Designing a minibinder against a DUF2690 domain-containing protein

How does a small helical protein hold on to the face of a β-sheet? This site, on a DUF2690 domain-containing protein from Micrococcaceae, mixes glycine and alanine with aromatic, polar and charged residues. A binder must cover that uneven surface while compensating polar groups for the water they lose. All structures and binding outcomes here come from computation, not from experiment.

Target sequence: MRKLTKFAAGGAIAATALLVAPSAHASDYHHGRDPIATGCTAGAYAISSWPLVNTRYNQVQGSIQLMYSPNCQTNWINLYGNVNGNEYAAGIFVGSVPGGGMHAGFSNAGSDYSLMVYAPGSTCVTVGSNITDIQSGVVEMNDSRYFC

Starting binder: KREEIENTPDSRRAAGAINAYLYPEELVRLARRKGDREVTPELIEQVLRAMLELAAKISAEEFDRIMEELAAEIGRGDLTLREALEAVRRMIA

Predicted starting complex, target first:
Amino acid sequence: MRKLTKFAAGGAIAATALLVAPSAHASDYHHGRDPIATGCTAGAYAISSWPLVNTRYNQVQGSIQLMYSPNCQTNWINLYGNVNGNEYAAGIFVGSVPGGGMHAGFSNAGSDYSLMVYAPGSTCVTVGSNITDIQSGVVEMNDSRYFC
Amino acid sequence: KREEIENTPDSRRAAGAINAYLYPEELVRLARRKGDREVTPELIEQVLRAMLELAAKISAEEFDRIMEELAAEIGRGDLTLREALEAVRRMIA
């Protein structure tokens, strides 16, 4: 069910970010928000894209890309090309320590995207993805990438 | 502008951390598909916290091995999500 839309590390944090919009807080506002609804997709581009390879079957089963919005100073991930209707776990967070991370997951719709992390300038981000077989529980791919 | 960084202490720490962030979602999916009726938002949050704590105490390689075994056990129907949480908590203690 893709309606369990965006799972954030640390649980229900979004409410606190919505209370005030002081000028110093404006960029931080985008953390944990939808890149489409905020307009952060305008001028955004992919920094990197790579296949999700099932290593058990040596088969590409989807693709993932790391997006950047210069206007919002945010990153998020897109998942696409789910040719087998598999469900994948994927996530992005700032730095190398989890906290405020954003999830995306494949569904039969063939694509998904995460909420944004605020990562201004050269702030590092971590992107992970995992394929686990639903029938057996065998982990078929587990990948992480660190971008600075 | 941004470049991928490999094989540094920071990139290895990032790999361990992201897996502690992702495996709860995989275990939840498996448990639900095996008919586990106790998968609640509260249980999911407890699993996430426990996995983050465990990942901080052991090597990334040992963490991944443990997560792979838990996923396989849930996938076989031999373990519920709550039992997986209890197992992780015993490893932390």

Each mutant is made from, and compared with, the parent sequence, meaning the best design so far. Target residues are identified as such; all others belong to the binder.

1. What does E3->F + L22->A + L30->Q do? Result: A large predicted loss, with no reliable placement on the target. In the parent sequence, L22 in helix 1 covers target A89, A90, G128 and S129, and L30 meets target T132 and G137. Alanine probably leaves a gap and glutamine adds polarity. E3, in the N-terminal loop, bonds through its backbone, so its replacement is harder to interpret.

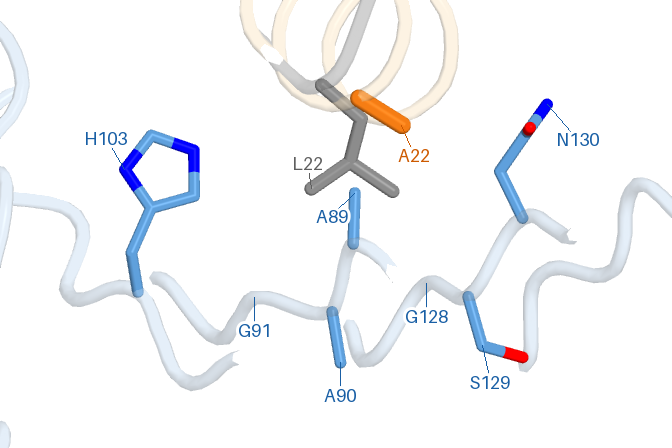
L22->A overlaid on the parent pose near target A89, A90 and G128, with the old side chain gray, the new one orange and target residues blue. Dashes in these pictures mark polar contacts in a single prediction; the text follows the consensus of the predictions, so the two can differ.

2. How does A17->S + L22->V + R76->L fare? Result: It comes out far behind in the prediction, and its position is uncertain. Serine puts a hydroxyl where A17 meets the target's nonpolar F93 and P98, while valine shortens the reach of position 22. Either could hurt. R76, in helix 3, only grazes target S136.

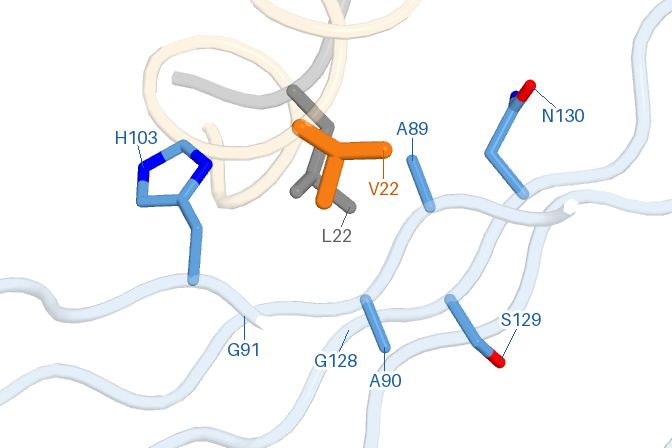
L22->V beside target A89, A90, G128 and S129.

3. What follows from I18->S + L22->F + A71->F? Result: The mutant is predicted to bind much worse and has no dependable pose. I18 lies across target G91, F93, T126 and G128, a patch serine is probably too small and polar to cover. Rigid rings may crowd position 22 and position 71, which skims target S136 and G137.

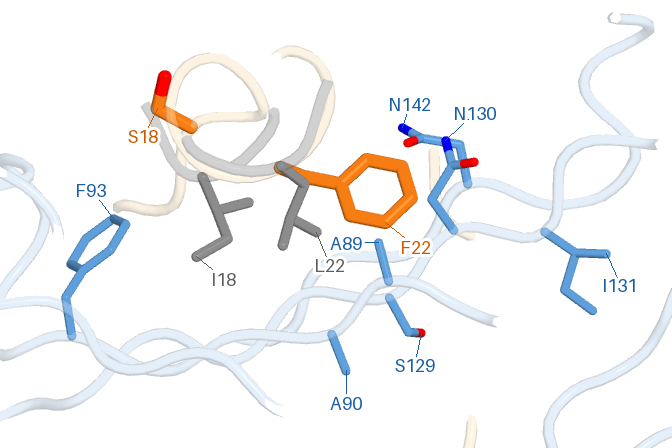
L22->F and I18->S overlaid on the parent pose near target A89, A90 and F93.

4. What is the effect of R13->L + I18->V + R29->T? Result: It underperforms badly in silico, without a trustworthy complex. Valine trims a carbon from the I18 contact, and threonine cannot reproduce the salt bridge from R29 to target E87. Both are plausible costs, whereas R13 has little contact to lose.

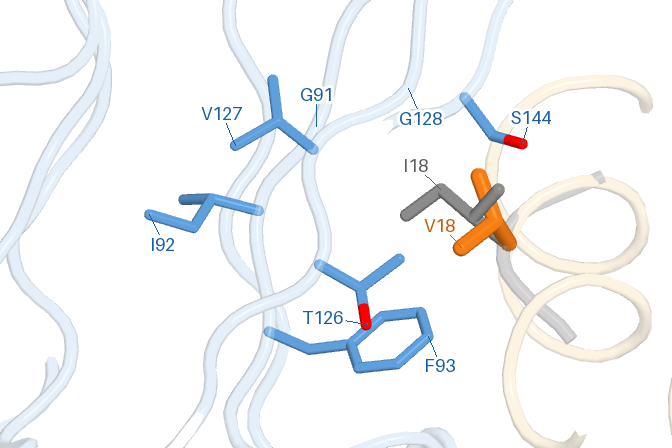
I18->V overlaid on the parent pose near target G91, F93 and T126.

5. How does Y21->R + A71->I + R76->P compare? Result: It is far inferior by the score, and the docking is unresolved. Y21 rests against target G101, M102 and H103 and hydrogen-bonds to the backbone of the first two. Arginine gives up that ring. Positions 71 and 76 are peripheral, although proline could disturb helix 3.

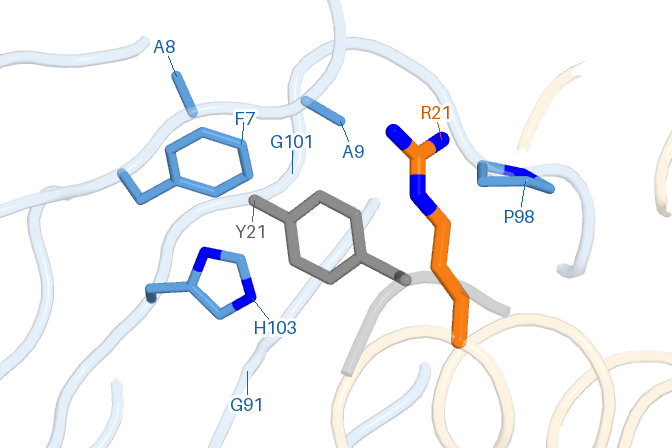
Y21->R overlaid on the parent pose near target G91, G101 and H103.

6. What happens with R13->T + Y21->I + Y23->N? Result: The prediction puts it far behind and leaves its placement in doubt. Isoleucine is hydrophobic but lacks the flat face of Y21. R13 and Y23 only brush the target, though threonine and asparagine may also make helix 1 less stable.

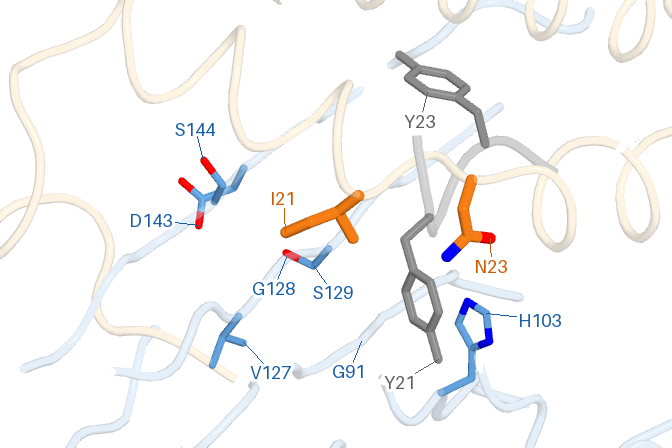
Y21->I and Y23->N overlaid on the parent pose near target G91, H103 and S129.

7. Where does Y21->L + E25->R + G75->A land? Result: Another large predicted loss, with no credible pose. Leucine also removes the ring at 21. Arginine reverses a charge at the edge of target H103, and alanine adds a methyl group near the target's Q135–G137 loop. Their separate effects are unknown.

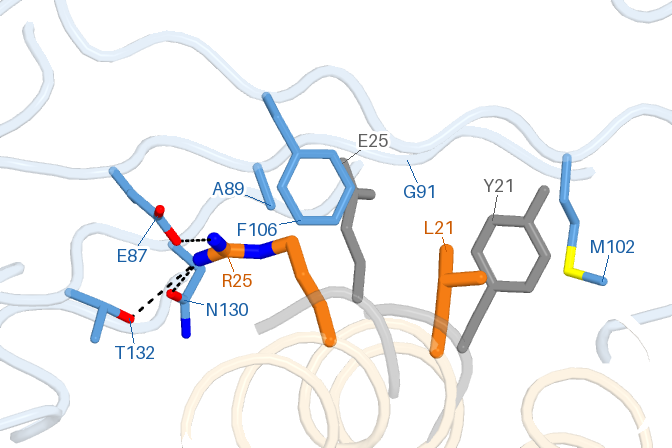
Y21->L and E25->R near target E87, G91 and M102.

8. What does D10->N + I18->L + L48->A bring? Result: Predicted binding is much worse, and the binder finds no clear position. Leucine matches I18 in size but branches differently, so shape may matter there. However, D10 also loses its charge beside target Y146, and shrinking L48, which has no lasting target contact, could loosen the binder's fold.

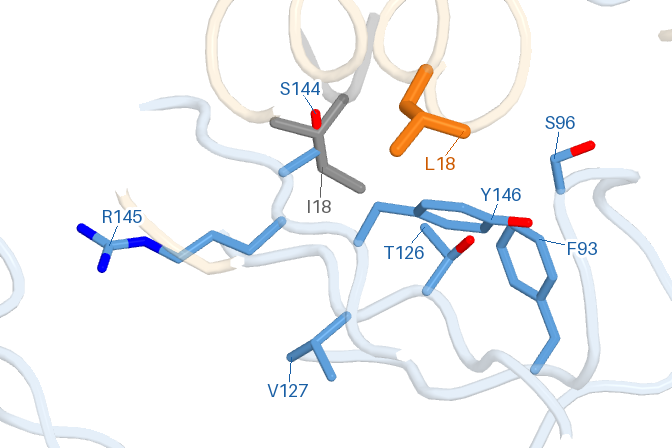
I18->L beside target F93, T126 and V127.

9. How does E4->I + A14->Y + R29->Y perform? Result: It falls far behind in silico, with an unreliable pose. The edits remove the charges behind two salt bridges, E4 to target R145 and R29 to target E87. Tyrosine may also overfill the space A14 occupies against target S96, T126 and Y146.

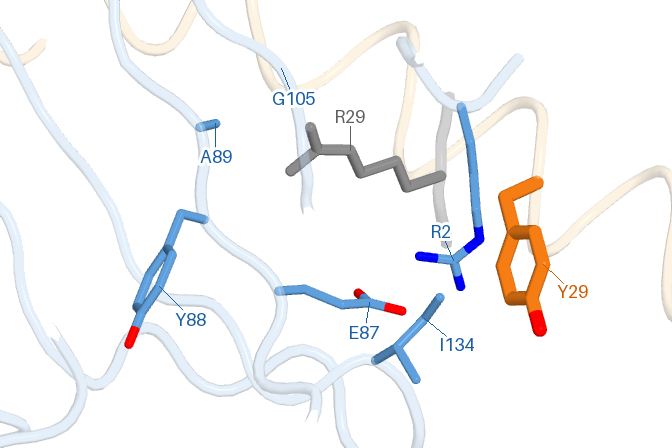
R29->Y near target E87, Y88 and A89.

10. What comes of A17->I + Y21->L + L30->V? Result: The score rates it far inferior, and no arrangement is convincing. All three new side chains are hydrophobic, but their shapes may not suit. Isoleucine adds bulk against target F93, leucine again replaces the ring, and valine may fall short of target T132.

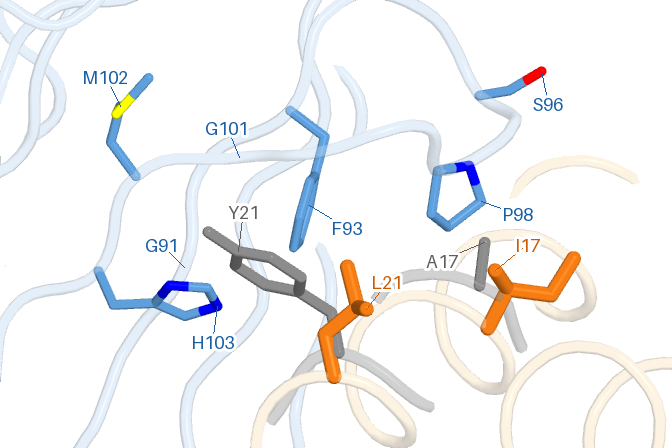
Y21->L and A17->I near target F93, P98 and H103.

11. How does E4->P + L30->F + A71->L turn out? Result: A large loss is predicted, and the binding geometry is uncertain. Proline removes the charge paired with target R145 and constrains the N-terminal loop. The larger residues at 30 and 71 both sit near target G137 and may crowd it.

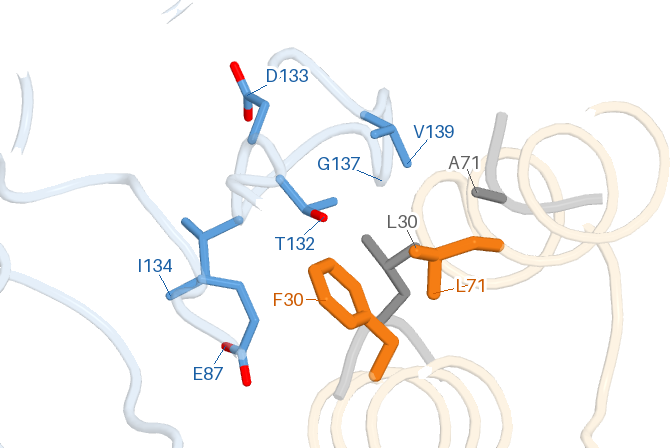
L30->F and A71->L near target T132, I134 and G137.

12. What does K1->N + E3->K + E68->R do? Result: It comes out ahead in the prediction and becomes the parent sequence. Where K1 only grazed target C148, N1 hydrogen-bonds to target Y45. K3 keeps the backbone bond to target C148. R68, in helix 3, still touches target V139 and adds a hydrogen bond to its backbone, which suits arginine's long reach and donor groups.

Elsewhere, Y21 gains contact with target P98 but loses its bond to target M102, and R33 loses its salt bridge to target E87. The new hydrogen bonds may outweigh these losses, though no edit is tested alone.

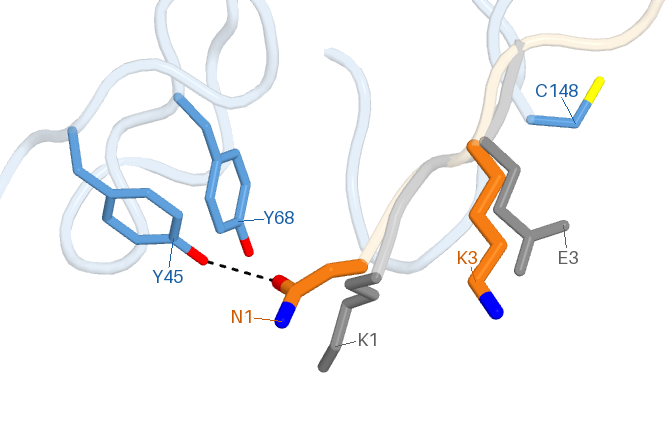
E3->K and K1->N near target Y45, Y68 and C148.

13. How does S11->Y + R33->Y + P41->M fare? Result: It underperforms the new parent sequence by a wide margin in silico and lacks a settled pose. Tyrosine may be too bulky where S11 meets target Y146, or too rigid where R33 lies along target I134. P41, in helix 2, has no persistent target contact, so any effect there is probably indirect.

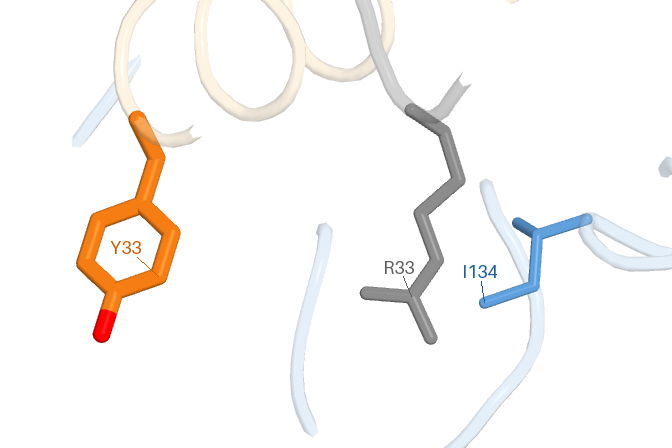
R33->Y overlaid on the parent pose beside target I134.

14. What follows from Y23->R + I44->V + R76->M? Result: It is predicted to bind far worse, with its placement unresolved. Y23 lightly touches target N130, V139 and N142, R76 skims target S136, and I44 makes no regular contact. These sparse contacts do not explain the loss.

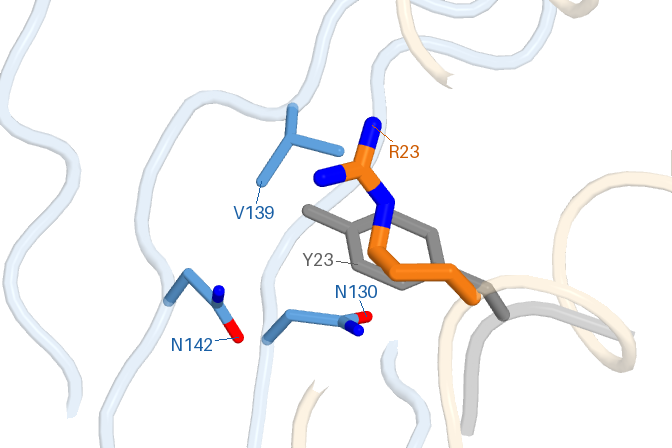
Y23->R near target N130, V139 and N142.

15. What is the effect of R2->H + Y21->F + L22->M? Result: A predicted gain, and all three edits enter the parent sequence. R2 hydrogen-bonded to target N75 and the backbone of target A119 and T123. H2 instead nestles against target Y45, I47 and Y68, bonding to target Y45 and, backbone to backbone, to target C148. N1 takes over the bonds to target N75 and T123.

F21 gives up tyrosine's hydrogen bonds but keeps a ring against target F93, G101 and H103, and now touches target G91. M22 retains leucine's contacts and also reaches target G91. Alongside the earlier mutants, this suggests that 21 needs a ring more than a hydroxyl, and that 22 suits a long, flexible side chain. A17 loses contact with target P98, and E26 with target A89. Credit cannot be divided among the edits.

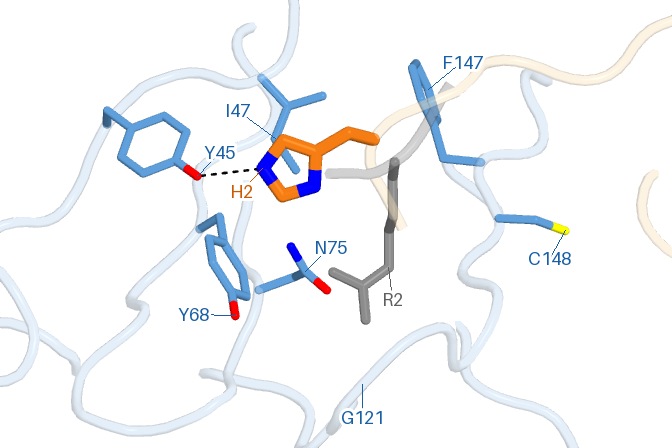
R2->H beside target Y45, I47, Y68 and C148.

16. How does A15->I + E25->L + A72->E compare? Result: It is inferior by the score, so the parent sequence stands. I15 makes fuller contact with target S144, and N19 gains a hydrogen bond there. But L25 loses the contact E25 had with target H103, and E72 touches target V138 in place of the backbone bond from A72 to target G137. F21 also leaves target G101, and D64 loses its bond to target N142. The added contacts apparently do not repay these losses.

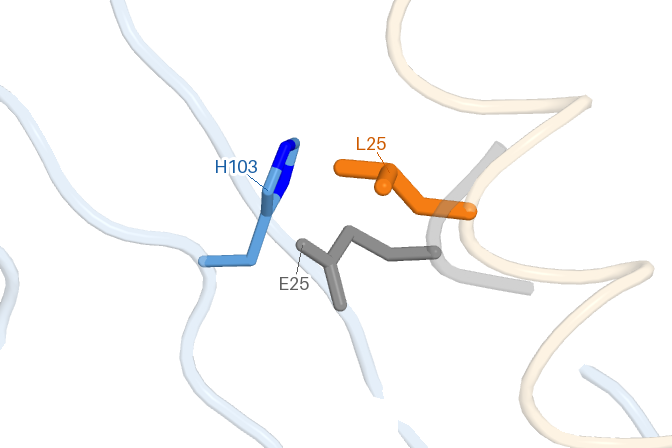
E25->L beside target H103.

17. What happens with A17->Q + I18->A + N19->D? Result: It comes out far behind in the prediction, with no reliable pose. Glutamine brings a long polar chain against target F93, and alanine removes most of the side chain covering target G91 and T126–G128. Aspartate cannot donate a side-chain hydrogen bond as asparagine can, which may break the link to target N142.

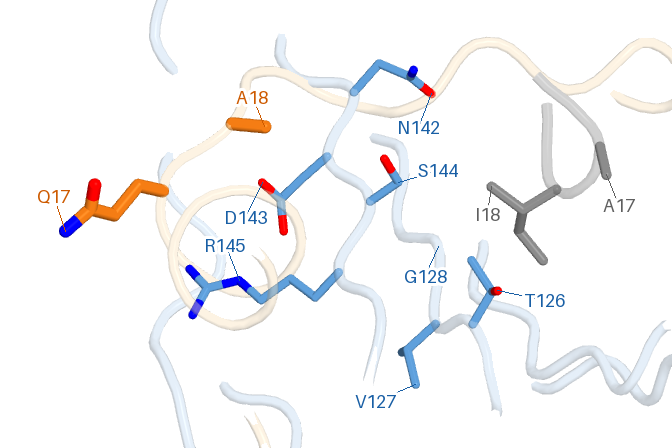
I18->A and A17->Q overlaid on the parent pose near target T126, G128 and N142.

The best design overall is mutant 15, which carries K1->N + R2->H + E3->K + Y21->F + L22->M + E68->R. It is predicted to bind far better than the starting binder, with a confidently modelled interface.

Final sequence: NHKEIENTPDSRRAAGAINAFMYPEELVRLARRKGDREVTPELIEQVLRAMLELAAKISAEEFDRIMRELAAEIGRGDLTLREALEAVRRMIA

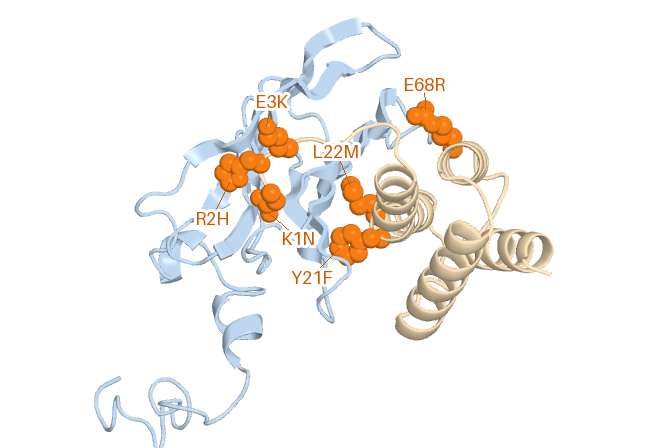
The final complex, with the target pale blue, the binder pale orange and side chains that differ from the start as orange spheres.

What does this target want from a binder? Since every mutant combines edits, preferences at single positions are inferences. The predictions favor a closely fitted, nonpolar face on helix 1: isoleucine at 18, an aromatic ring at 21 and methionine or leucine at 22, covering the sheet around target G91, F93 and G128. Alanines at 14 and 17 and leucine at 30 complete that face.

Polar contacts surround it. In the favored design, N1 and H2 hydrogen-bond to target N75 and Y45, and the backbone of residues 2, 3 and 5 pairs with target C148 and Y146. E4 and R29 form salt bridges with target R145 and E87, N19 bonds to target N142, and R68 and A72 bond to the backbone of target V139 and G137.

The predictions discourage shrinking or reshaping I18, removing the ring at 21, putting short or rigid side chains at 22, enlarging the small residues at 11, 14 and 17, and removing the charges at 4 and 29.